# Designing a nanobody against a transposase helix-turn-helix protein

The target is a transposase helix-turn-helix domain-containing protein from cyanobacteria (Cyanophyceae), possibly a single domain of it. The site is mostly helical and combines hydrophobic side chains with acidic ones.

Target sequence: MTSPLERIESHPQEAKRLIGIRYEDFISLVMLAEQRHIEKQAEIEKNKIRLIAPGGGRSAEMTVKQGICLCLVYLRQKPTFEILGLLFSVSRNKANKTFNYWVEILP

Starting nanobody (VHH), 123 residues: EVQLLESGGGEVQPGGSLRLSCAASGFIILIIEWSWYRQAPGKQREWVSTIRLSGKTKYAESVKGRFTISRDNAKNTLYLQMSSLRAEDTAVYYCATLAIVKIGGVMTFQDYWGQGTLVTVKP

Predicted structure:
Amino acid sequence: MTSPLERIESHPQEAKRLIGIRYEDFISLVMLAEQRHIEKQAEIEKNKIRLIAPGGGRSAEMTVKQGICLCLVYLRQKPTFEILGLLFSVSRNKANKTFNYWVEILP
Amino acid sequence: EVQLLESGGGEVQPGGSLRLSCAASGFIILIIEWSWYRQAPGKQREWVSTIRLSGKTKYAESVKGRFTISRDNAKNTLYLQMSSLRAEDTAVYYCATLAIVKIGGVMTFQDYWGQGTLVTVKP
């Protein structure tokens, strides 16, 4: 099953219809969100006693694109979280948590 | 050029209802926050309600239970459903937004304001 992210990356001209913004603007938004994500994770780590090391960079980049895309699909298409989870191959609860995190990453 | 245009104002009797709209036009990447403010004659502008991209809402105490804010992200339109209107609700109502736009190719956060729409609650 092709995810919405895979779809807009292979067919960028469909991004405006599917996620509400042009693909070029989506990529720019992902970069801004990545910067904010790094800042937020550093703030969380500063405020707690560390028992677990931070994760790797490549996985984090793909997670940011997936998370922002998931938010934009939700906002544009208004699916249930169950359907959103199917589209992104995650559970309903994971889709909900992902939406809630990424929708607030920008000020 | 980004513009916000309010509509739906008018005259109404006490206890009546009105629905205000605010349409955003121009090149906007994303609207983070939409707010309604109001300014009665001779008074300072006061905050009424805010809705965030997530759908979370907040209301000033003076309007809780009577006003409902909503947004249609596909249409870039903000609404304020006003019920149980009182003389003290008479004011010019402004919409305001915090938006992401591109200026000179750079993504930037910008505040925008509408021109206002007059709501008059007659005695």

Every structure and binding effect described here is computed rather than measured. Numbering is sequential along each chain, with no antibody scheme, and residues belong to the binder unless marked as the target's.

All three binding loops (CDRs) reach the site, which includes hydrophobic target L29, L32, L75, V103 and L106 and acidic target D25 and E104. Each variant is made from the running best, initially the starting design, and its mutations are kept only if predicted binding improves.

## 1. L53H and F109I

L53 in CDR2 rests against target L75 and V103, and F109 in CDR3 against target L32, L106 and P107. Predicted affinity declines from the running best. The variant has no reliable placement, but a more polar histidine and a smaller isoleucine may both cover these hydrophobic patches less well.

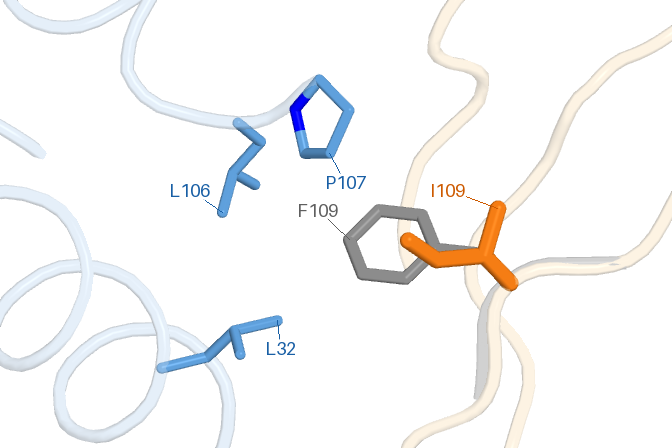
F109I overlaid on the earlier pose, with the old side chain gray, the new one orange, and target L32, L106 and P107 blue. The close-ups each come from a single predicted structure, whose polar contacts are dashed; a bond that most other predictions lack is treated as absent in the text.

## 2. L53V and K102T

L53 contacts target L75 and V103, while K102 in CDR3 forms a salt bridge with target D25 near the like-charged target R22. Predicted recognition is far poorer than in the running best. The new contacts are uncertain; valine's shorter reach and threonine's lack of charge are plausible causes.

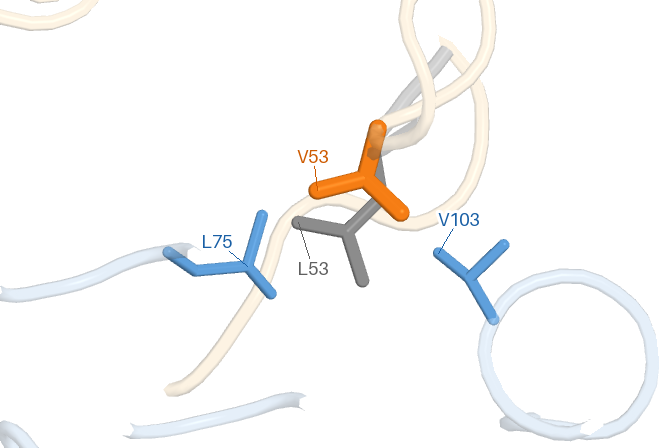
L53V beside target L75 and V103.

## 3. I32L and M107D

I32 in CDR1 meets target L106, and M107 in CDR3 lies across target D25, S28 and L29. Computed affinity is compromised relative to the running best. No dependable pose emerges, though aspartate would replace hydrophobic contact with a negative charge that target D25 could repel.

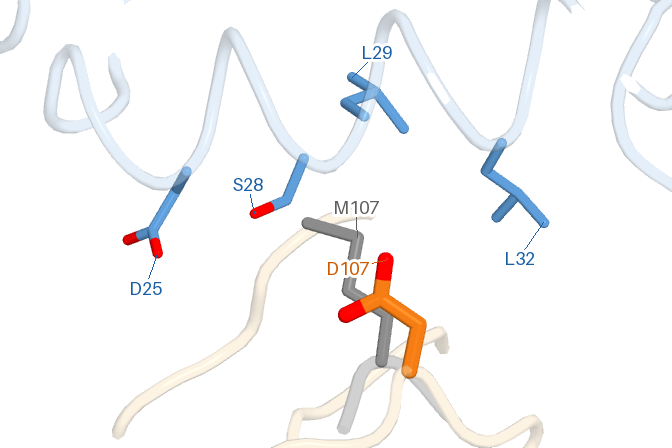
M107D overlaid on the earlier pose, with target D25, S28, L29 and L32.

## 4. I29L and L30I

In CDR1, I29 leans on target D25, and L30 grazes target L29 and L72. The predicted affinity trails that of the running best, and the binding geometry is unresolved. Both mutations preserve size and hydrophobicity, so side-chain branching may matter in this loop.

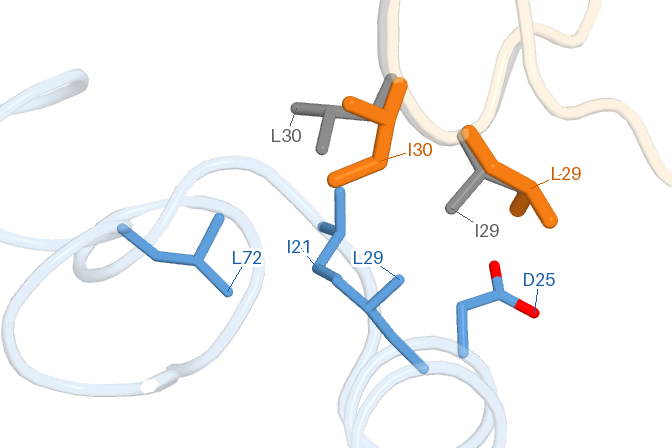
L30I and I29L overlaid on the earlier pose, with target I21, D25, L29 and L72.

## 5. I29W and L53N

I29 contacts target D25, and L53 covers target L75 and V103. This binder is predicted to underperform the running best. Its placement is unclear, but tryptophan may crowd the interface, and polar asparagine probably suits the hydrophobic patch poorly.

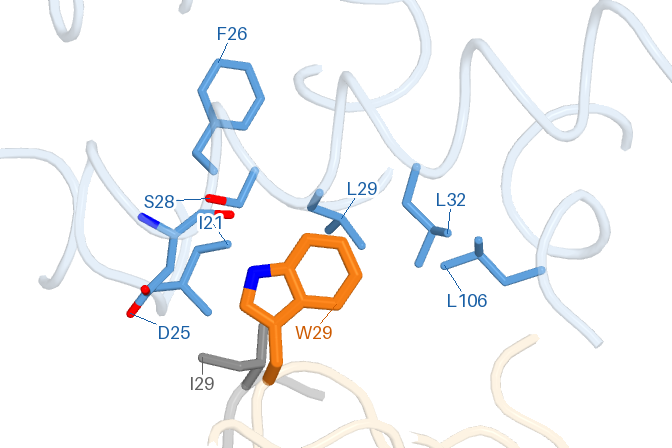
I29W overlaid on the earlier pose, among target residues including I21, D25 and F26.

## 6. I29N and K102I

Both original residues engage target D25, I29 through packing and K102 through a salt bridge. The mutations produce looser predicted binding than the running best. New contacts cannot be assigned, but isoleucine cannot form a salt bridge, which may contribute.

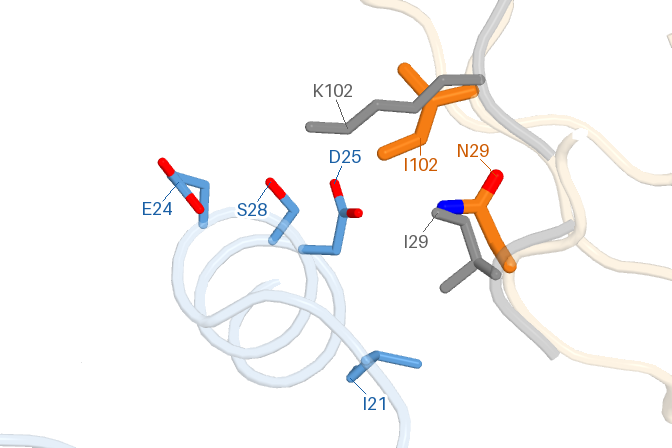
K102I and I29N overlaid on the earlier pose, with target I21, E24, D25 and S28.

## 7. I29V and S54N

I29 meets target D25, while S54 in CDR2 touches target V103 and hydrogen-bonds to target E104. Modelled affinity falls below the running best. The pose is uncertain; asparagine may be too large to reproduce serine's close hydrogen bond.

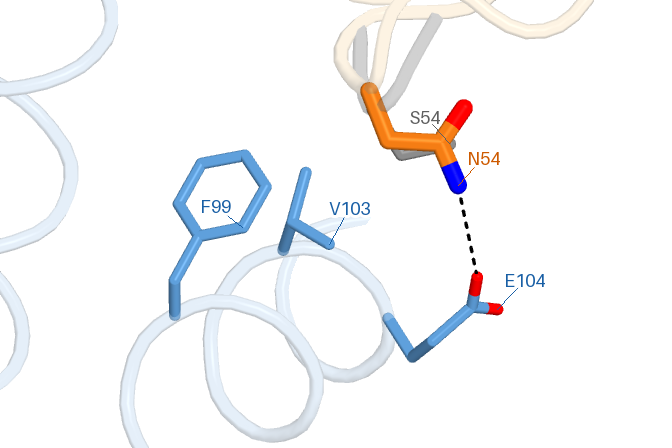
S54N beside target F99, V103 and E104.

## 8. W34M and R52Y

W34 in CDR1 has no lasting target contact. R52 in CDR2 forms a salt bridge with target E104 and hydrogen-bonds to the backbone of target P107. Predicted recognition is poorer than in the running best. Without a trustworthy pose, the lost positive charge is only a likely explanation.

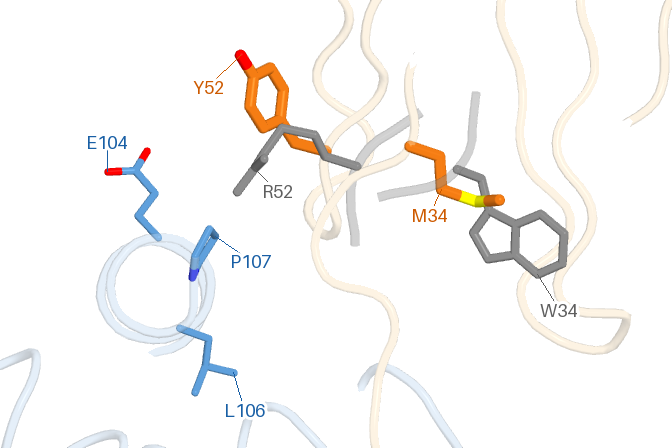
R52Y and W34M with target E104, L106 and P107.

## 9. R52Y and S54L

R52 and S54 both engage target E104, and also reach target P107 and V103, respectively. Computed affinity is severely compromised relative to the running best. The complex is unresolved, but removing both polar partners of target E104 could leave its charge unsatisfied.

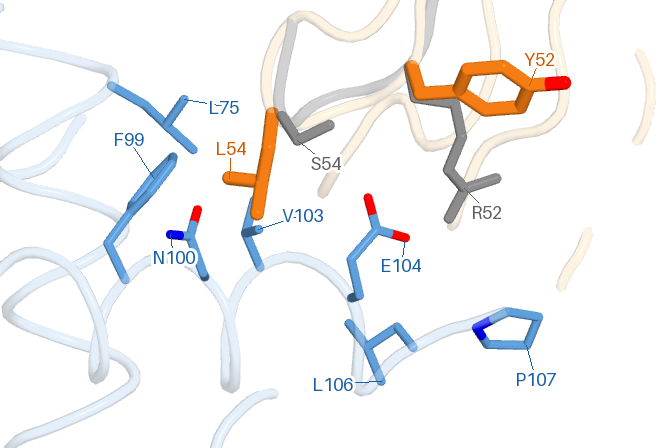
S54L and R52Y overlaid on the earlier pose, among target residues including V103, E104 and P107.

## 10. F27W and I29Y

In CDR1, F27 lies against target R22 and I29 against target D25. The expected affinity trails that of the running best. No clear arrangement emerges, and the larger aromatic side chains may be hard to accommodate here.

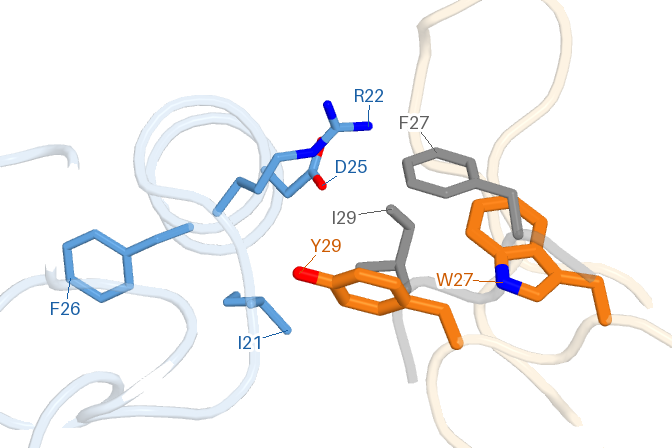
I29Y and F27W with target I21, R22, D25 and F26.

## 11. I32L and F109Y

I32 touches target L106, and F109 covers target L32, L106 and P107. This binder is predicted to outbind the running best by a wide margin, and both mutations carry forward.

Binder L32 reaches target L106 and P107. Y109 contacts target L32, R36 and L106 and hydrogen-bonds to the backbone of target L106, while R52 loses its backbone bond to target P107. Tyrosine keeps the aromatic ring and adds a hydroxyl, and leucine's shape may fit better; either could explain the gain.

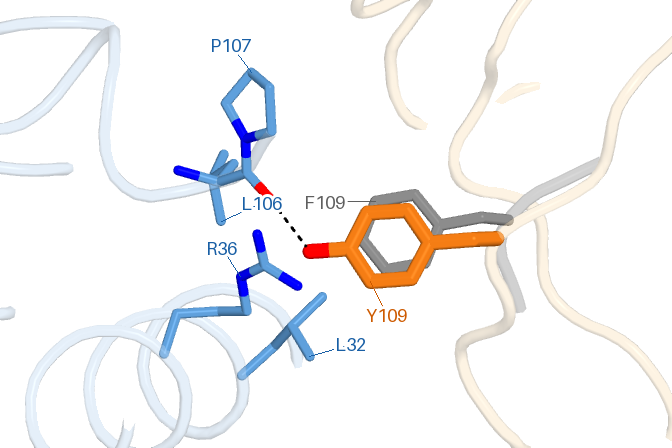
F109Y beside target L32, R36, L106 and P107.

## 12. L53Q and M107L

L53 covers target L75 and V103, and M107 spans target D25, S28 and L29. The pair produces looser predicted binding than the running best. The binder sits differently, with Q53 hydrogen-bonding to target S28 and L107 meeting target I21. The original side chains may therefore help set its orientation.

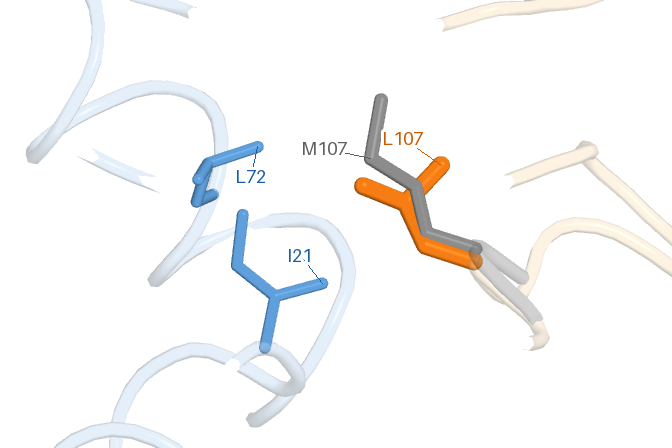
M107L with target I21 and L72, the old binder overlaid on the new pose.

## 13. I29V and L98R

I29 contacts target D25, while L98 in CDR3 has no consistent target partner. Predicted affinity improves over the running best, and both mutations are kept.

V29 only brushes target I21, and R98 hydrogen-bonds to the backbone of target P107. Binder L32 loses contact with target P107, and Y109 loses its backbone bond. Arginine's long reach may outweigh these losses, though valine could also contribute.

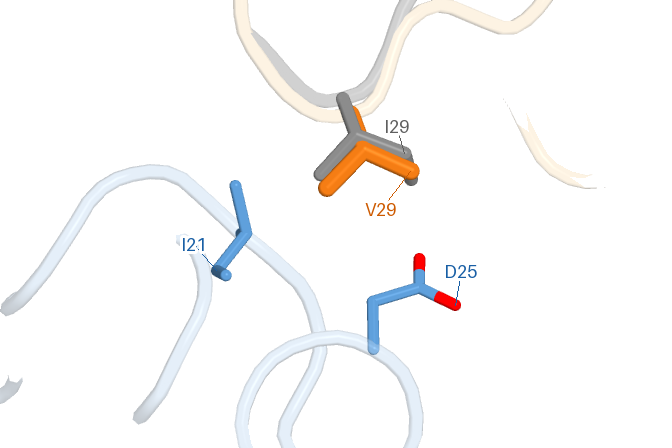
I29V beside target I21 and D25.

## 14. R98F and K102N

R98 bonds to the backbone of target P107, while K102 pairs with target D25 and hydrogen-bonds to target S28. Predicted recognition is poorer than in the running best.

F98 makes no stable contact, and N102 offers target D25 only a hydrogen bond. L30 gains contact with target L72 and Y109 regains its backbone bond, but binder L32, M107 and Y109 lose packing against target L106, L29 and P107, respectively. Removing two positive side chains from an acidic site probably contributes.

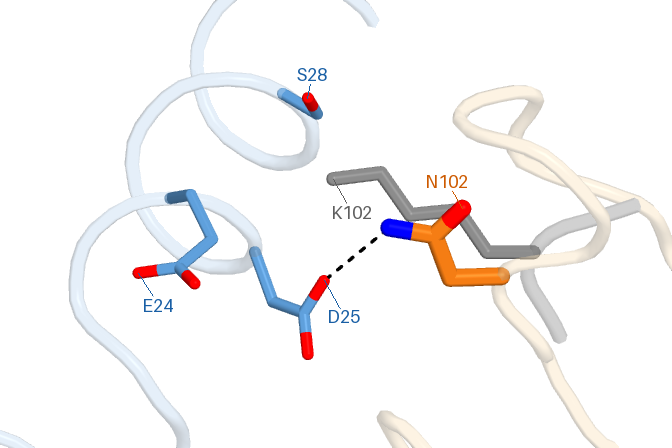
K102N beside target E24, D25 and S28.

## 15. W34S and T108G

Neither W34 in CDR1 nor T108 in CDR3 consistently touches the target. Computed affinity is improved, making this variant the running best. The new residues also lack stable target contacts, so the interface does not explain the gain. Smaller residues might let the loops settle more favorably.

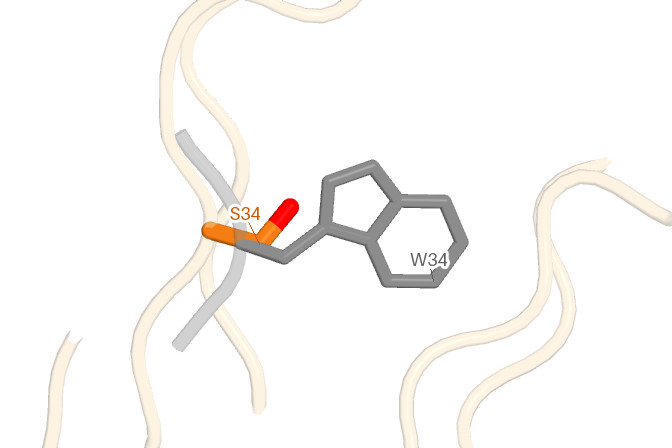
W34S, with no target residue close enough to draw.

## 16. V29Y and L32R

V29 lightly touches target I21 and D25, and binder L32 rests on target L106. The predicted affinity trails far behind that of the running best. The variant cannot be placed reliably, but arginine would bring charge to a hydrophobic contact, and tyrosine may crowd position 29.

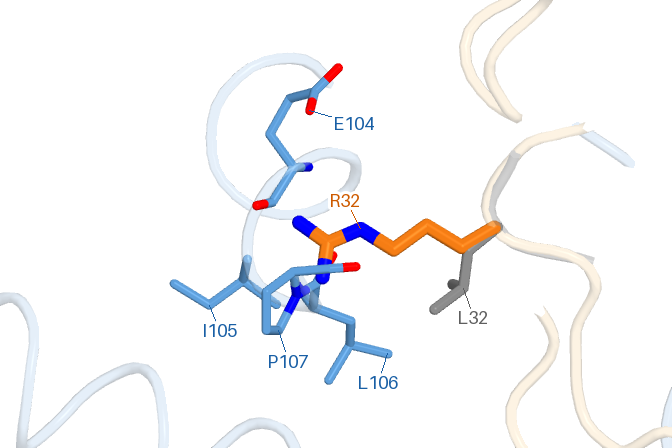
L32R overlaid on the earlier pose, with target E104, I105, L106 and P107.

## 17. R98L and M107L

R98 lies against target P107 and bonds to its backbone, while M107 spans target D25, S28 and L29. This binder is predicted to greatly underperform the running best.

L98 finds no steady partner, and L107 retains only target S28 and L29. K102 loses its bond to target S28, and Y109 its contact with target L106. Shorter side chains seem to loosen CDR3 on both sides of the site.

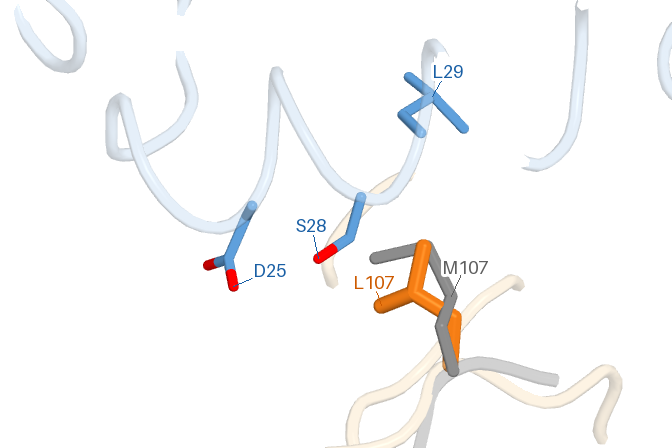
M107L beside target D25, S28 and L29.

## 18. L32I and M107I

Binder L32 meets target L106, and M107 covers target D25, S28 and L29. The mutations produce far looser predicted binding than the running best. I32 still touches target L106, but I107 keeps only target S28, and R98 no longer rests against target P107. Branched isoleucine probably cannot follow the helix surface as flexible methionine does, although position 32 may share the cost.

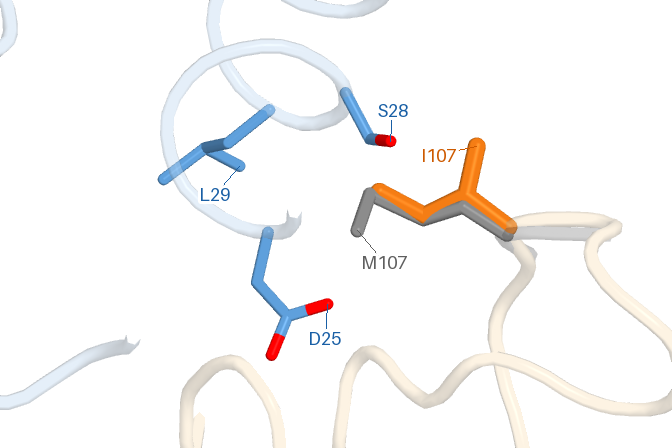
M107I beside target D25, S28 and L29.

## 19. S54T and Y109I

S54 touches target V103 and hydrogen-bonds to target E104, while Y109 covers target L32, L106 and P107. Computed affinity is severely compromised relative to the running best.

T54 keeps target V103 but loses the hydrogen bond, and I109 merely skims target L32, R36 and L106. R98 releases target P107, and K102 loses its bond to target S28. Losing the ring may unsettle CDR3, while threonine's methyl may misdirect its hydroxyl.

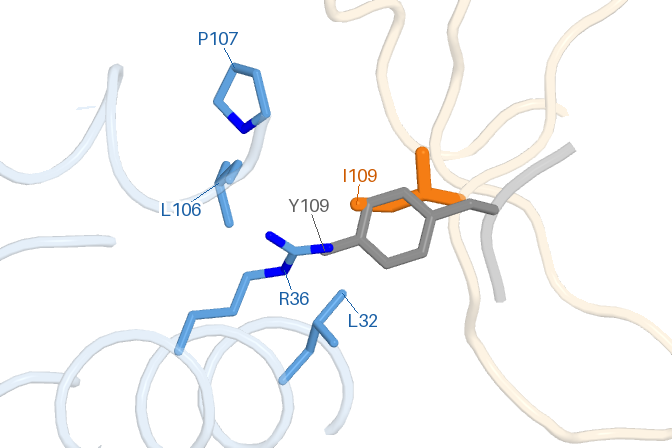
Y109I beside target L32, R36, L106 and P107.

## What this target wants from a binder

The overall best is variant 15, which carries I29V, I32L, W34S, L98R, T108G and F109Y and is predicted to bind far better than the start.

Final sequence: EVQLLESGGGEVQPGGSLRLSCAASGFIVLILESSWYRQAPGKQREWVSTIRLSGKTKYAESVKGRFTISRDNAKNTLYLQMSSLRAEDTAVYYCATRAIVKIGGVMGYQDYWGQGTLVTVKP

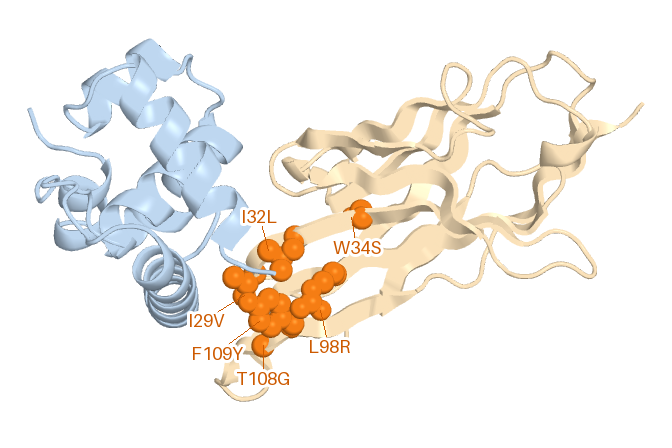
The final complex, with the target pale blue, the binder pale orange and side chains that differ from the start as orange spheres.

Because mutations come in pairs, preferences at single positions remain inferences. The predictions favor close hydrophobic coverage: binder L32 on target L106, L53 on target L75 and V103, flexible M107 along target D25, S28 and L29, and aromatic Y109 across target L32, L106 and P107. L30 and I100 add packing around target L29.

They also favor well-placed polar partners: positive K102 for target D25, positive R52 and small S54 for target E104, and long R98 for the backbone of target P107. Small residues appear suitable at binder positions 29, 34 and 108.

The predictions argue against bulky aromatics at binder position 29, charge at 32 or 107, branched replacements for M107, shorter or polar residues at 53, larger ones at 54, and losing either the ring at 109 or the positive side chains at 52, 98 and 102.